The target is the Tir chaperone family protein CesT.

Target sequence: MKTFEDIRAHCQSRWSLKDDDPYLISFDLPVADGVRSQSLFLSELEIEDGRRCVRVSAPVAPLAGADPLRALRFNWEQRVGYLAANDLDGVAYLQLCENRPYNALDAGELDRVITELGALADRIAQVIAARLAEAQ

Starting minibinder sequence: SWEDSAEVEARLLRRFEEVLEKLEKLDAGESSEELDDVEEEYEDVGREMRRHALNSRELRKVIRAIVRVIKKLKAAQ

Here is the predicted structure of the unmutated complex.
């Protein structure tokens, strides 16, 4: 991938974009063998040396239902990806993210990041939902 | 950055709104600014937005408006 337009064109060929803005796209990914749908966002970042990268992010759960210390511990244990807090339409959300520089990214690798991140975000969301149900 | 993201967003929105105003004046024939100079300002603000990893709905709305006016101005050249 050389530009964010390359990323947009690739994603448009596979999914129906919901957001389609100059530096951000989004779509729904089928997960759990089509039982559920996971929102995914791809956005362009610029890092300190002027290189560009894409952040692939998947909202997991509202932050109010999550344990931030457990999320930080999860990040220590991860080999790829990280949990972060950021707003989704004015509501703080726990989001699963992965950043990739453009020069290390092709269409096959982008598809793998998208599908693996989406599936992991869904699994974390199910764990959080189960814990909240047990606490009742 | 450890800066407050709400303060950074508010600053970026003001800067983008200023860019949009300059473009609208160019479109109305009410400005002597160069389109290239206003586009460079737009790109500078966009770089700062991406360095702070901001992509709010409000930022995206003003950017869409800016891009629309730039396209109109370039088509008239």
């Amino acid at each position: 991938m050389k530009t964010f337009e390359d990323i947009r064109a690739h994603c448009q060929s596979r999914w129906s974009l919901k957001d389609d803005d100059p530096y951000l796209i989004s779509f729904d990914l089928p997960v759990a063998d089509g039982v559920r749908s996971q929102s995914l966002f791809l956005s362009e970042l610029e890092i300190e040396d002027g290189r560009r990268c894409v952040r692939v992010s998947a909202p997991v759960a509202p932050l109010a239902g999550a344990d931030p210390l457990r999320a930080l511990r999860f990040n220590w244990e991860q080999r790829v990806g990280y949990l972060a807090a950021n707003d989704l339409d004015g509501v703080a959300y726990l989001q699963l993210c992965e950043n990739r520089p453009y020069n290390a990214l092709d269409a096959g690798e982008l598809d793998r990041v998208i599908t693996e991140l989406g599936a992991l975000a869904d699994r974390i969301a199910q764990v959080i939902a189960a814990r909240l149900a047990e606490a009742q | 950055s450890w800066e407050d993201s709400a303060e950074v967003e508010a600053r970026l929105l003001r800067r983008f709104e200023e860019v949009l105003e300059k473009l609208e004046k160019l479109d109305a024939g009410e400005s002597s600014e160069e389109l290239d100079d206003v586009e460079e300002e737009y790109e500078d603000v966009g770089r700062e937005m991406r360095r702070h990893a901001l992509n709010s709905r409000e930022l995206r709305k003003v950017i869409r408006a800016i891009v629309r006016v730039i396209k109109k101005l370039k088509a008239a050249q």

All structures and binding effects described here are computed predictions, and none is an experimental measurement.

## Candidate 1: positions 51 and 53

Changing the binder's Arg51 to His and Ala53 to Phe sends computed binding far below that of the starting design, which serves as the initial reference. In the reference, Arg51 on helix 2 forms a salt bridge with target Glu46. Ala53, in the following loop, rests against target Leu45 and hydrogen-bonds through its backbone to target Arg55. The candidate cannot be placed reliably on CesT. Lost charge and crowding by the phenyl ring are both plausible causes.

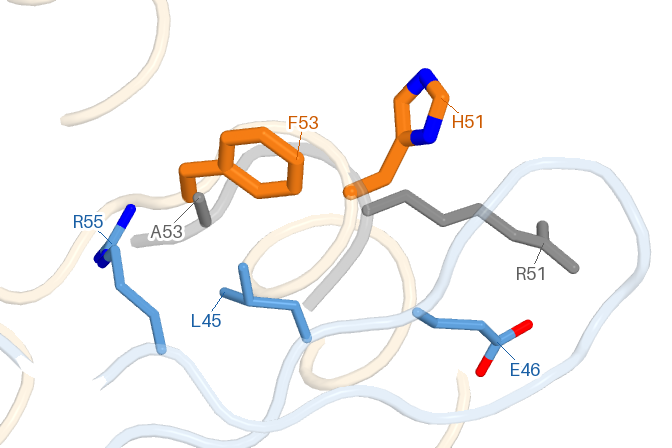
Arg51 to His and Ala53 to Phe, with old side chains in gray, new ones in orange, and target Leu45, Glu46 and Arg55 in blue. Only one of the repeated predictions is pictured each time, with dashes for its possible hydrogen bonds; the text counts only contacts that most of the models share.

## Candidate 2: positions 18 and 55

With Glu18 to Pro and Asn55 to Phe, the modelled interface improves. Binder position 18, in helix 1, has no lasting target contact before or after. In the loop, Asn55 meets only target Leu24, whereas Phe55 lies against Tyr23, Leu24, Ser43 and Leu45. Binder Val67 also gains contact with target Pro22, while binder Ala53 loses its backbone hydrogen bond. An aromatic ring covering a largely nonpolar patch is the likeliest explanation, though neither edit is tested alone. This candidate becomes the reference.

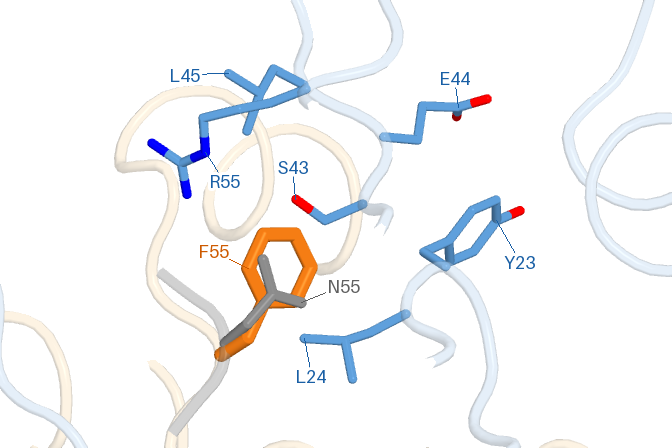
Asn55 to Phe, shown with target Tyr23, Leu24, Ser43 and Leu45.

## Candidate 3: positions 55 and 60

Phe55 to Pro with Arg60 to Asp brings computed binding sharply down. The reference's Arg60, on helix 3, forms salt bridges with target Asp19 and Asp21 and leans on target Leu24. Aspartate would face those carboxylates with a like charge, and proline cannot span the patch that Phe55 covers. These remain inferences, since no dependable bound arrangement emerges.

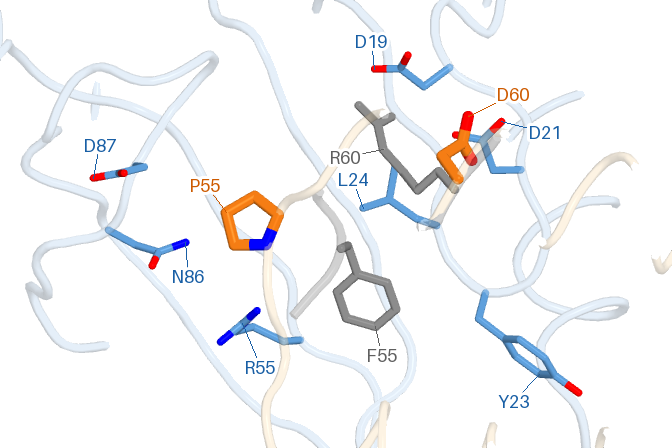
Phe55 to Pro and Arg60 to Asp, overlaid on the reference pose beside target Asp19, Asp21, Tyr23 and Leu24.

## Candidate 4: positions 42 and 55

The edits are Tyr42 to Ile and Phe55 to Ser, and the modelled interface deteriorates severely. The binder's position on the target becomes uncertain. Its original Tyr42, in helix 2, only grazes target Pro22 and Tyr23, so suspicion falls mainly on the loop, where a small polar serine offers little of the ring's nonpolar surface.

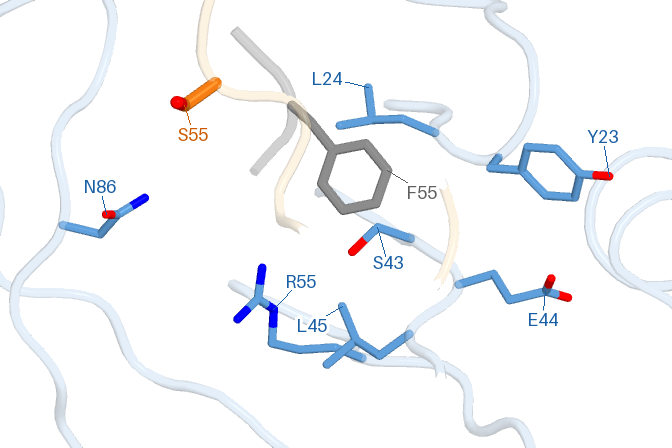
Phe55 to Ser, superimposed on the reference pose with target Tyr23, Leu24, Ser43 and Leu45.

## Candidate 5: positions 53 and 60

After Ala53 to Tyr and Arg60 to His, computed binding goes down steeply. No trustworthy contacts can be assigned. Tyrosine may be too large for alanine's place beside target Leu45. Histidine, shorter than arginine and mostly neutral, is unlikely to maintain the salt bridges to target Asp19 and Asp21.

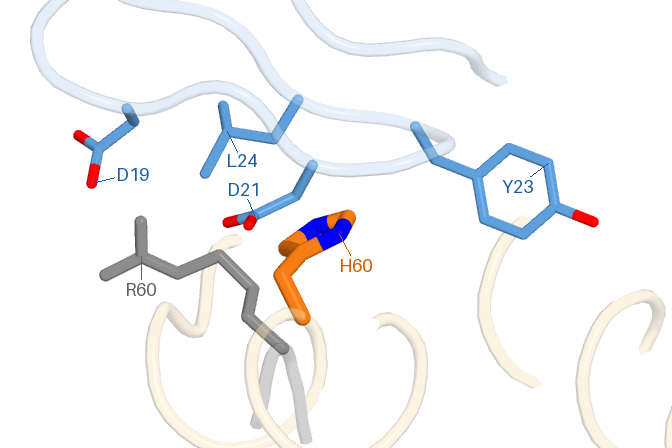
Arg60 to His, with target Asp19, Asp21, Tyr23 and Leu24.

## Candidate 6: positions 47 and 50

Helix 2 receives Arg47 to Lys and Arg50 to Met, and the modelled interface deteriorates. Lys47 touches target Glu46 as the arginine does. Met50 keeps the contacts with target Tyr23, Glu44 and Leu45 and the main-chain hydrogen bond to Glu46, and adds packing against Glu46 and Arg52. It cannot, however, reproduce Arg50's salt bridges to the two glutamates, which suggests that extra packing does not repay lost charge here.

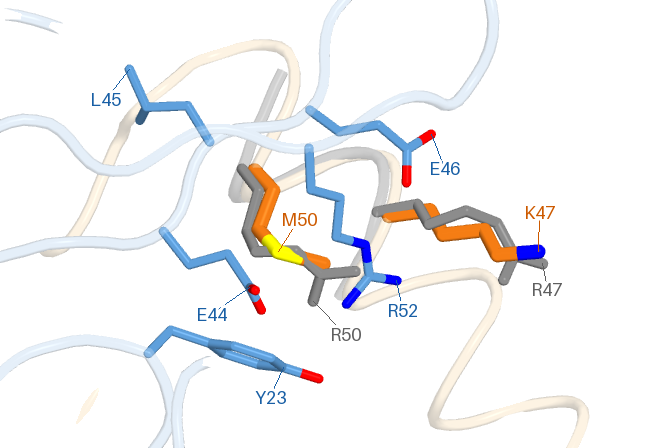
Arg47 to Lys and Arg50 to Met, with target Tyr23, Glu44, Leu45, Glu46 and Arg52.

## Candidate 7: positions 47 and 64

Arg47 to Asn together with Arg64 to Asn lowers computed binding by a wide margin. Binder position 47 trades its contact with target Glu46 for a hydrogen bond to target Arg52. On helix 3, Asn64 hydrogen-bonds to target Asp21, replacing the arginine's packing and salt bridge. Binder Arg50 also loses its salt bridge to Glu46. Neutral hydrogen bonds appear to be poor substitutes for ion pairs on this acidic surface.

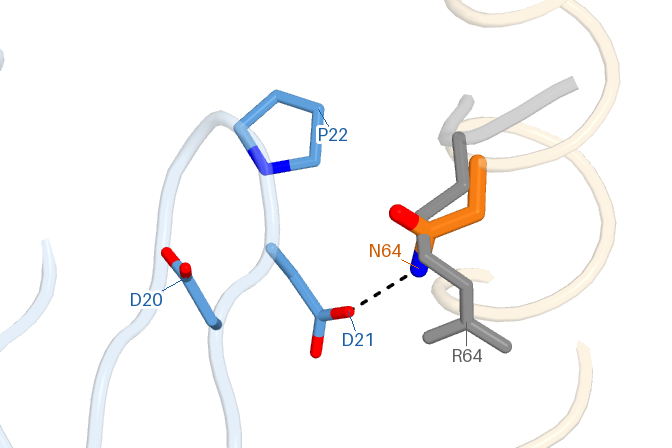
Arg64 to Asn, beside target Asp20, Asp21 and Pro22.

## Candidate 8: positions 42 and 64

When Tyr42 to Arg accompanies Arg64 to Met, computed binding goes down. Arg42 turns a marginal contact into a hydrogen bond with target Tyr23. Met64 lies against target Asp21 and Pro22, and binder Arg60 adds packing against target Asp19. The salt bridge from position 64 to Asp21 is gone, however, and its loss probably outweighs these gains.

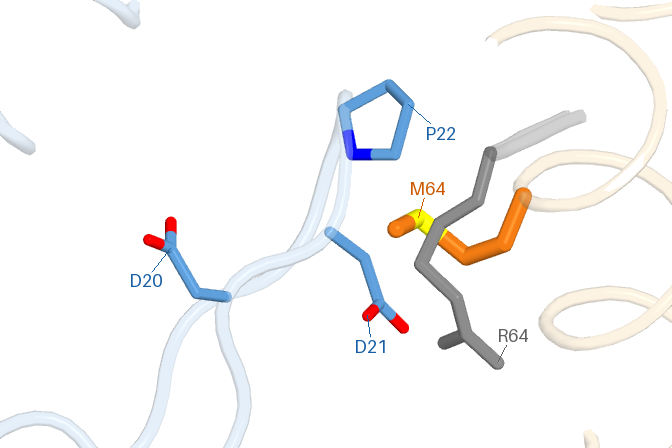
Arg64 to Met, beside target Asp20, Asp21 and Pro22.

## Candidate 9: positions 50 and 55

Combining Arg50 to His with Phe55 to Gln makes the modelled interface deteriorate greatly. The prediction settles on no convincing placement. Histidine would presumably give up the ion pairs with target Glu44 and Glu46, while glutamine would offer a polar amide to target Leu24 and Leu45. The two effects cannot be separated.

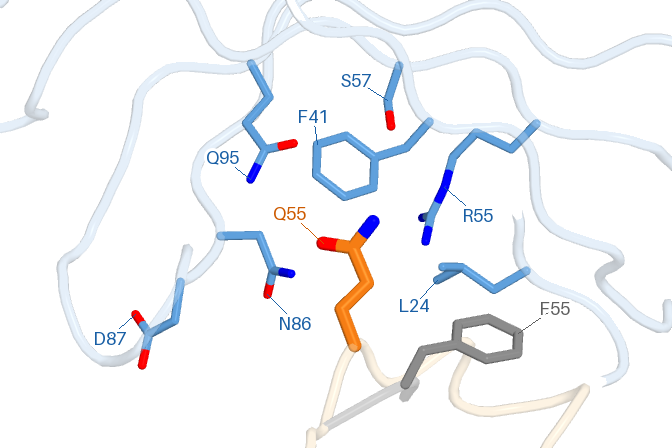
Phe55 to Gln, laid onto the reference pose near target Leu24, Phe41, Arg55 and Asn86.

## Candidate 10: positions 5 and 30

With Ser5 to Pro in helix 1 and Glu30 to Pro in a loop, computed binding goes up. Neither binder position holds a steady contact with CesT in either form, so contacts do not explain the gain. Proline restricts the backbone and might steady the fold near a helix start or in a turn. Both edits are carried into the new reference.

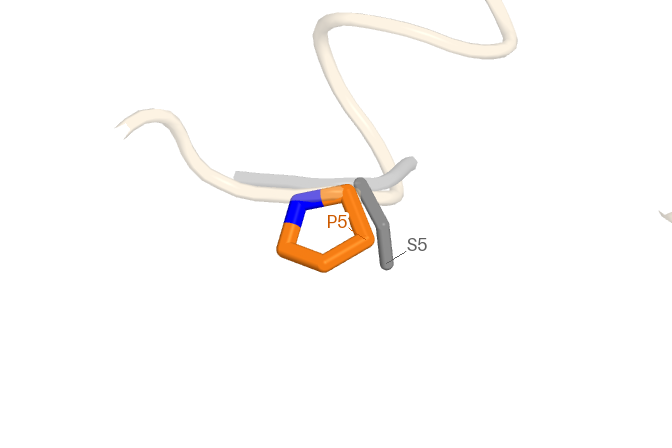
Ser5 to Pro, with no target residue near enough to be drawn.

## Candidate 11: positions 55 and 64

Pairing Phe55 to Pro with Arg64 to Ala drives computed binding far down. The bound geometry is too uncertain to interpret. The edits remove both the ring that covers target Tyr23, Leu24 and Leu45 and the charge that pairs with target Asp21, and either loss could contribute.

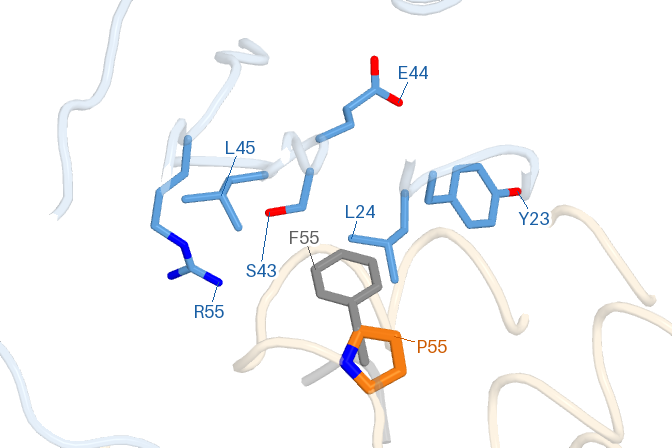
Phe55 to Pro, shown with target Tyr23, Leu24, Ser43 and Leu45.

## Candidate 12: positions 19 and 46

This candidate carries Val19 to Ile and Gly46 to Ala, and the modelled interface improves. Binder position 19, in helix 1, stays out of the interface. In helix 2, Gly46 has no stable target contact, but the methyl group of Ala46 reaches target Tyr23, and binder Arg50 gains a hydrogen bond to the same tyrosine. Alanine may both fill a small gap and stabilize the helix, although a contribution from Ile19 cannot be excluded. The candidate takes over as the reference.

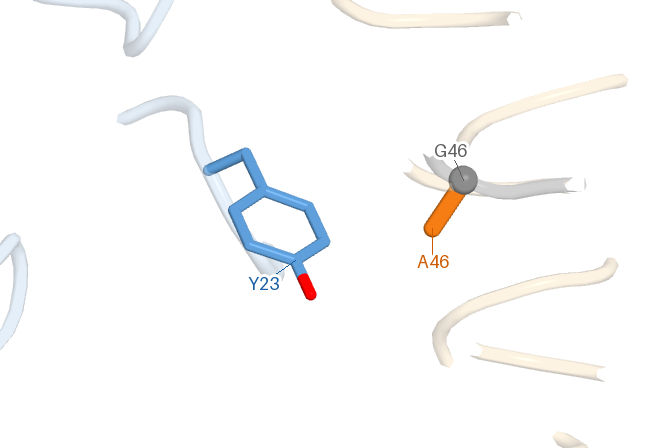
Gly46 to Ala, next to target Tyr23.

## Candidate 13: positions 44 and 57

Asp44 to Ala and Arg57 to Lys leave computed binding about level. Binder position 44, in helix 2, does not engage CesT with either side chain. On helix 3, Lys57 forms a salt bridge with target Asp89, which Arg57 only brushes. An ion pair at the rim may be too exposed to water to add much. The reference stays as it is.

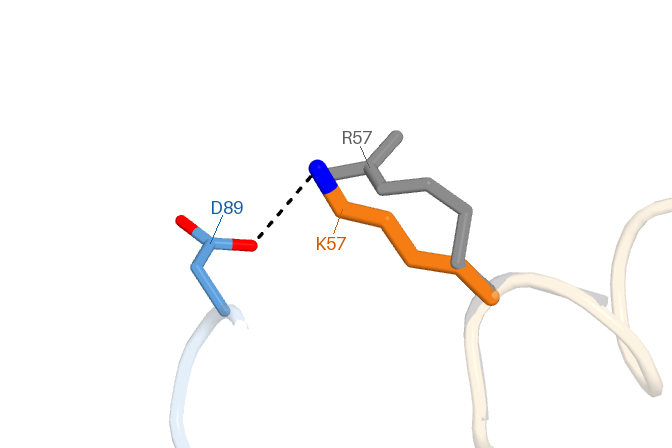
Arg57 to Lys, with target Asp89.

## Candidate 14: positions 15 and 39

Following Arg15 to Gln in helix 1 and Glu39 to Asp in helix 2, the modelled interface is about as good as before. Neither the old nor the new residues have persistent target contacts. A hydrogen bond appears between binder Glu43 and target Tyr23 without evident benefit, and the edits are not kept.

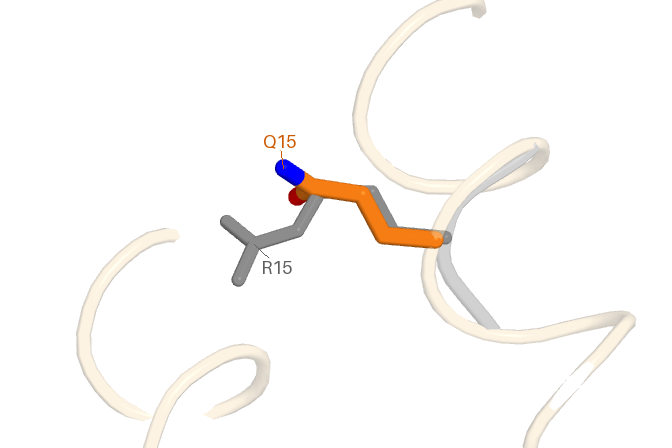
Arg15 to Gln, with no target residue close enough to show.

## Candidate 15: positions 51 and 60

Introducing Arg51 to His and Arg60 to Asp causes a large drop in computed binding. No reliable docking is found. In the reference, Arg51 rests against target Glu46, and Arg60 bridges target Asp19 and Asp21. Repulsion from the reversed charge at position 60 is a likely cause, but histidine may share the responsibility.

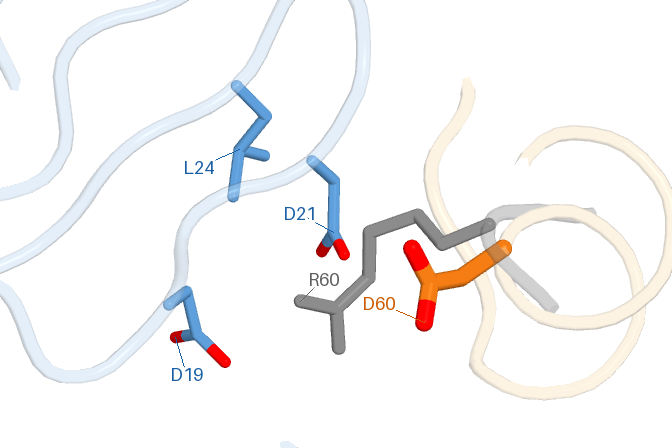
Arg60 to Asp, overlaid on the reference pose with target Asp19, Asp21 and Leu24.

## Candidate 16: positions 43 and 63

With Glu43 to Gln and Ile63 to Val, computed binding holds roughly steady. Gln43, in helix 2, picks up a glancing contact with target Tyr23. Val63, in helix 3, retains isoleucine's contact with target Pro22 and also meets Tyr23. That tyrosine gains a hydrogen bond from binder Tyr42 and packing from binder Met49 as well. The added contacts bring no clear advantage, and the reference is retained.

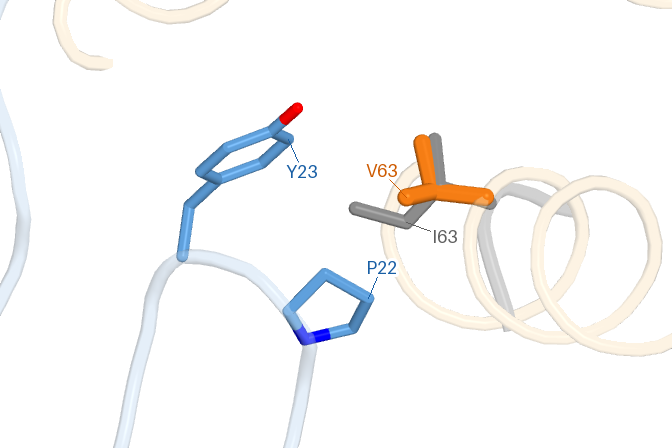
Ile63 to Val, beside target Pro22 and Tyr23.

## Candidate 17: positions 43 and 57

Glu43 to Gln and Arg57 to Lys, now combined, make no appreciable difference to computed binding. Gln43 hydrogen-bonds to target Tyr23, where the reference's glutamate has no steady contact, and Lys57 again turns a faint touch on target Asp89 into a salt bridge. Both binder sites seem tolerant of these conservative edits, and neither edit is adopted.

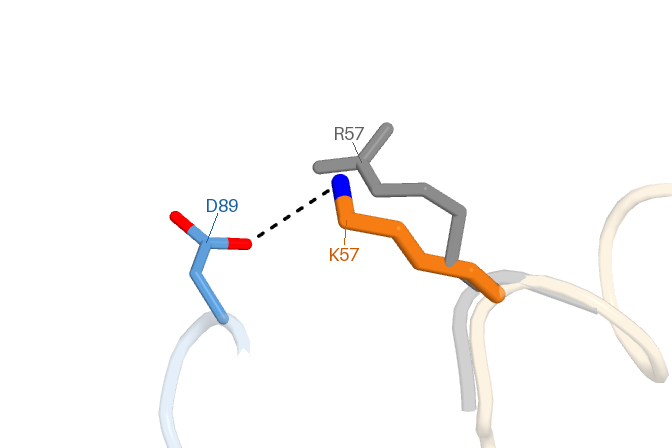
Arg57 to Lys, shown beside target Asp89.

## Candidate 18: positions 50 and 53

Under Arg50 to Asn and Ala53 to Trp, the modelled interface deteriorates drastically. The binder has no well-defined position on CesT. Asparagine lacks the reach and charge with which Arg50 engages target Tyr23, Glu44 and Glu46, and tryptophan may not fit beside target Leu45. Every aromatic tried at position 53 accompanies a large loss, though always alongside the removal of an interface arginine.

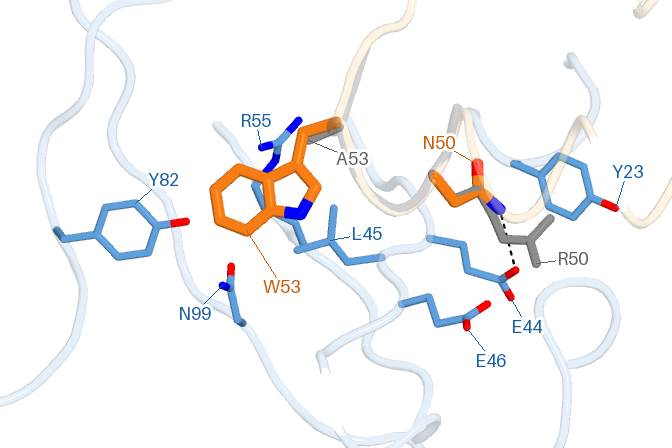
Arg50 to Asn and Ala53 to Trp, with target Tyr23, Glu44, Leu45, Glu46 and Arg55.

## What the predictions favor

The best design is candidate 12, whose computed binding is far above that of the start. It carries Ser5 to Pro, Glu18 to Pro, Val19 to Ile, Glu30 to Pro, Gly46 to Ala and Asn55 to Phe, and its interface is predicted with confidence.

Final sequence: SWEDPAEVEARLLRRFEPILEKLEKLDAGPSSEELDDVEEEYEDVAREMRRHALFSRELRKVIRAIVRVIKKLKAAQ

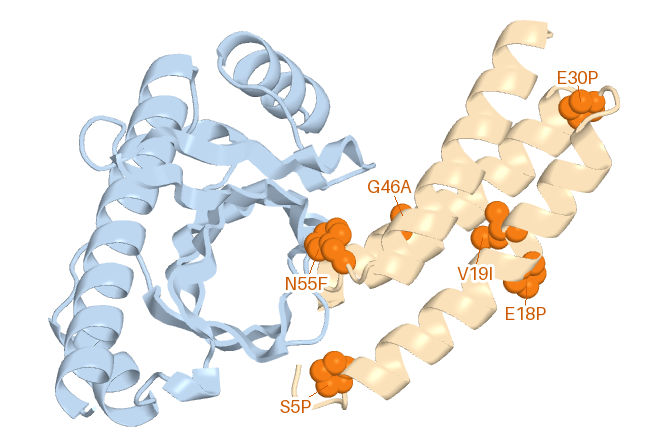
The whole final complex, with CesT in pale blue, the binder in pale orange, and side chains that differ from the start as orange spheres.

The predictions favor a binder that covers the largely nonpolar patch of target Pro22, Tyr23, Leu24 and Leu45. On the binder, this means an aromatic ring at Phe55, small side chains at Ala46 and Ala53, and aliphatic ones at Ile63 and Val67, with valine also tolerated at 63.

They also favor long, positive side chains facing the acids on either side of that patch. Binder Arg50 pairs with target Glu44 and Glu46, supported at Glu46 by binder Arg47 and Arg51. Binder Arg60 pairs with target Asp19 and Asp21, and binder Arg64 with Asp21.

Because the edits come in pairs, the cautions are inferences: avoid polar residues or proline at binder position 55, bulky rings at 53, and neutral or acidic replacements for the interface arginines. Additional polar contacts from positions 43 and 57 bring little predicted benefit.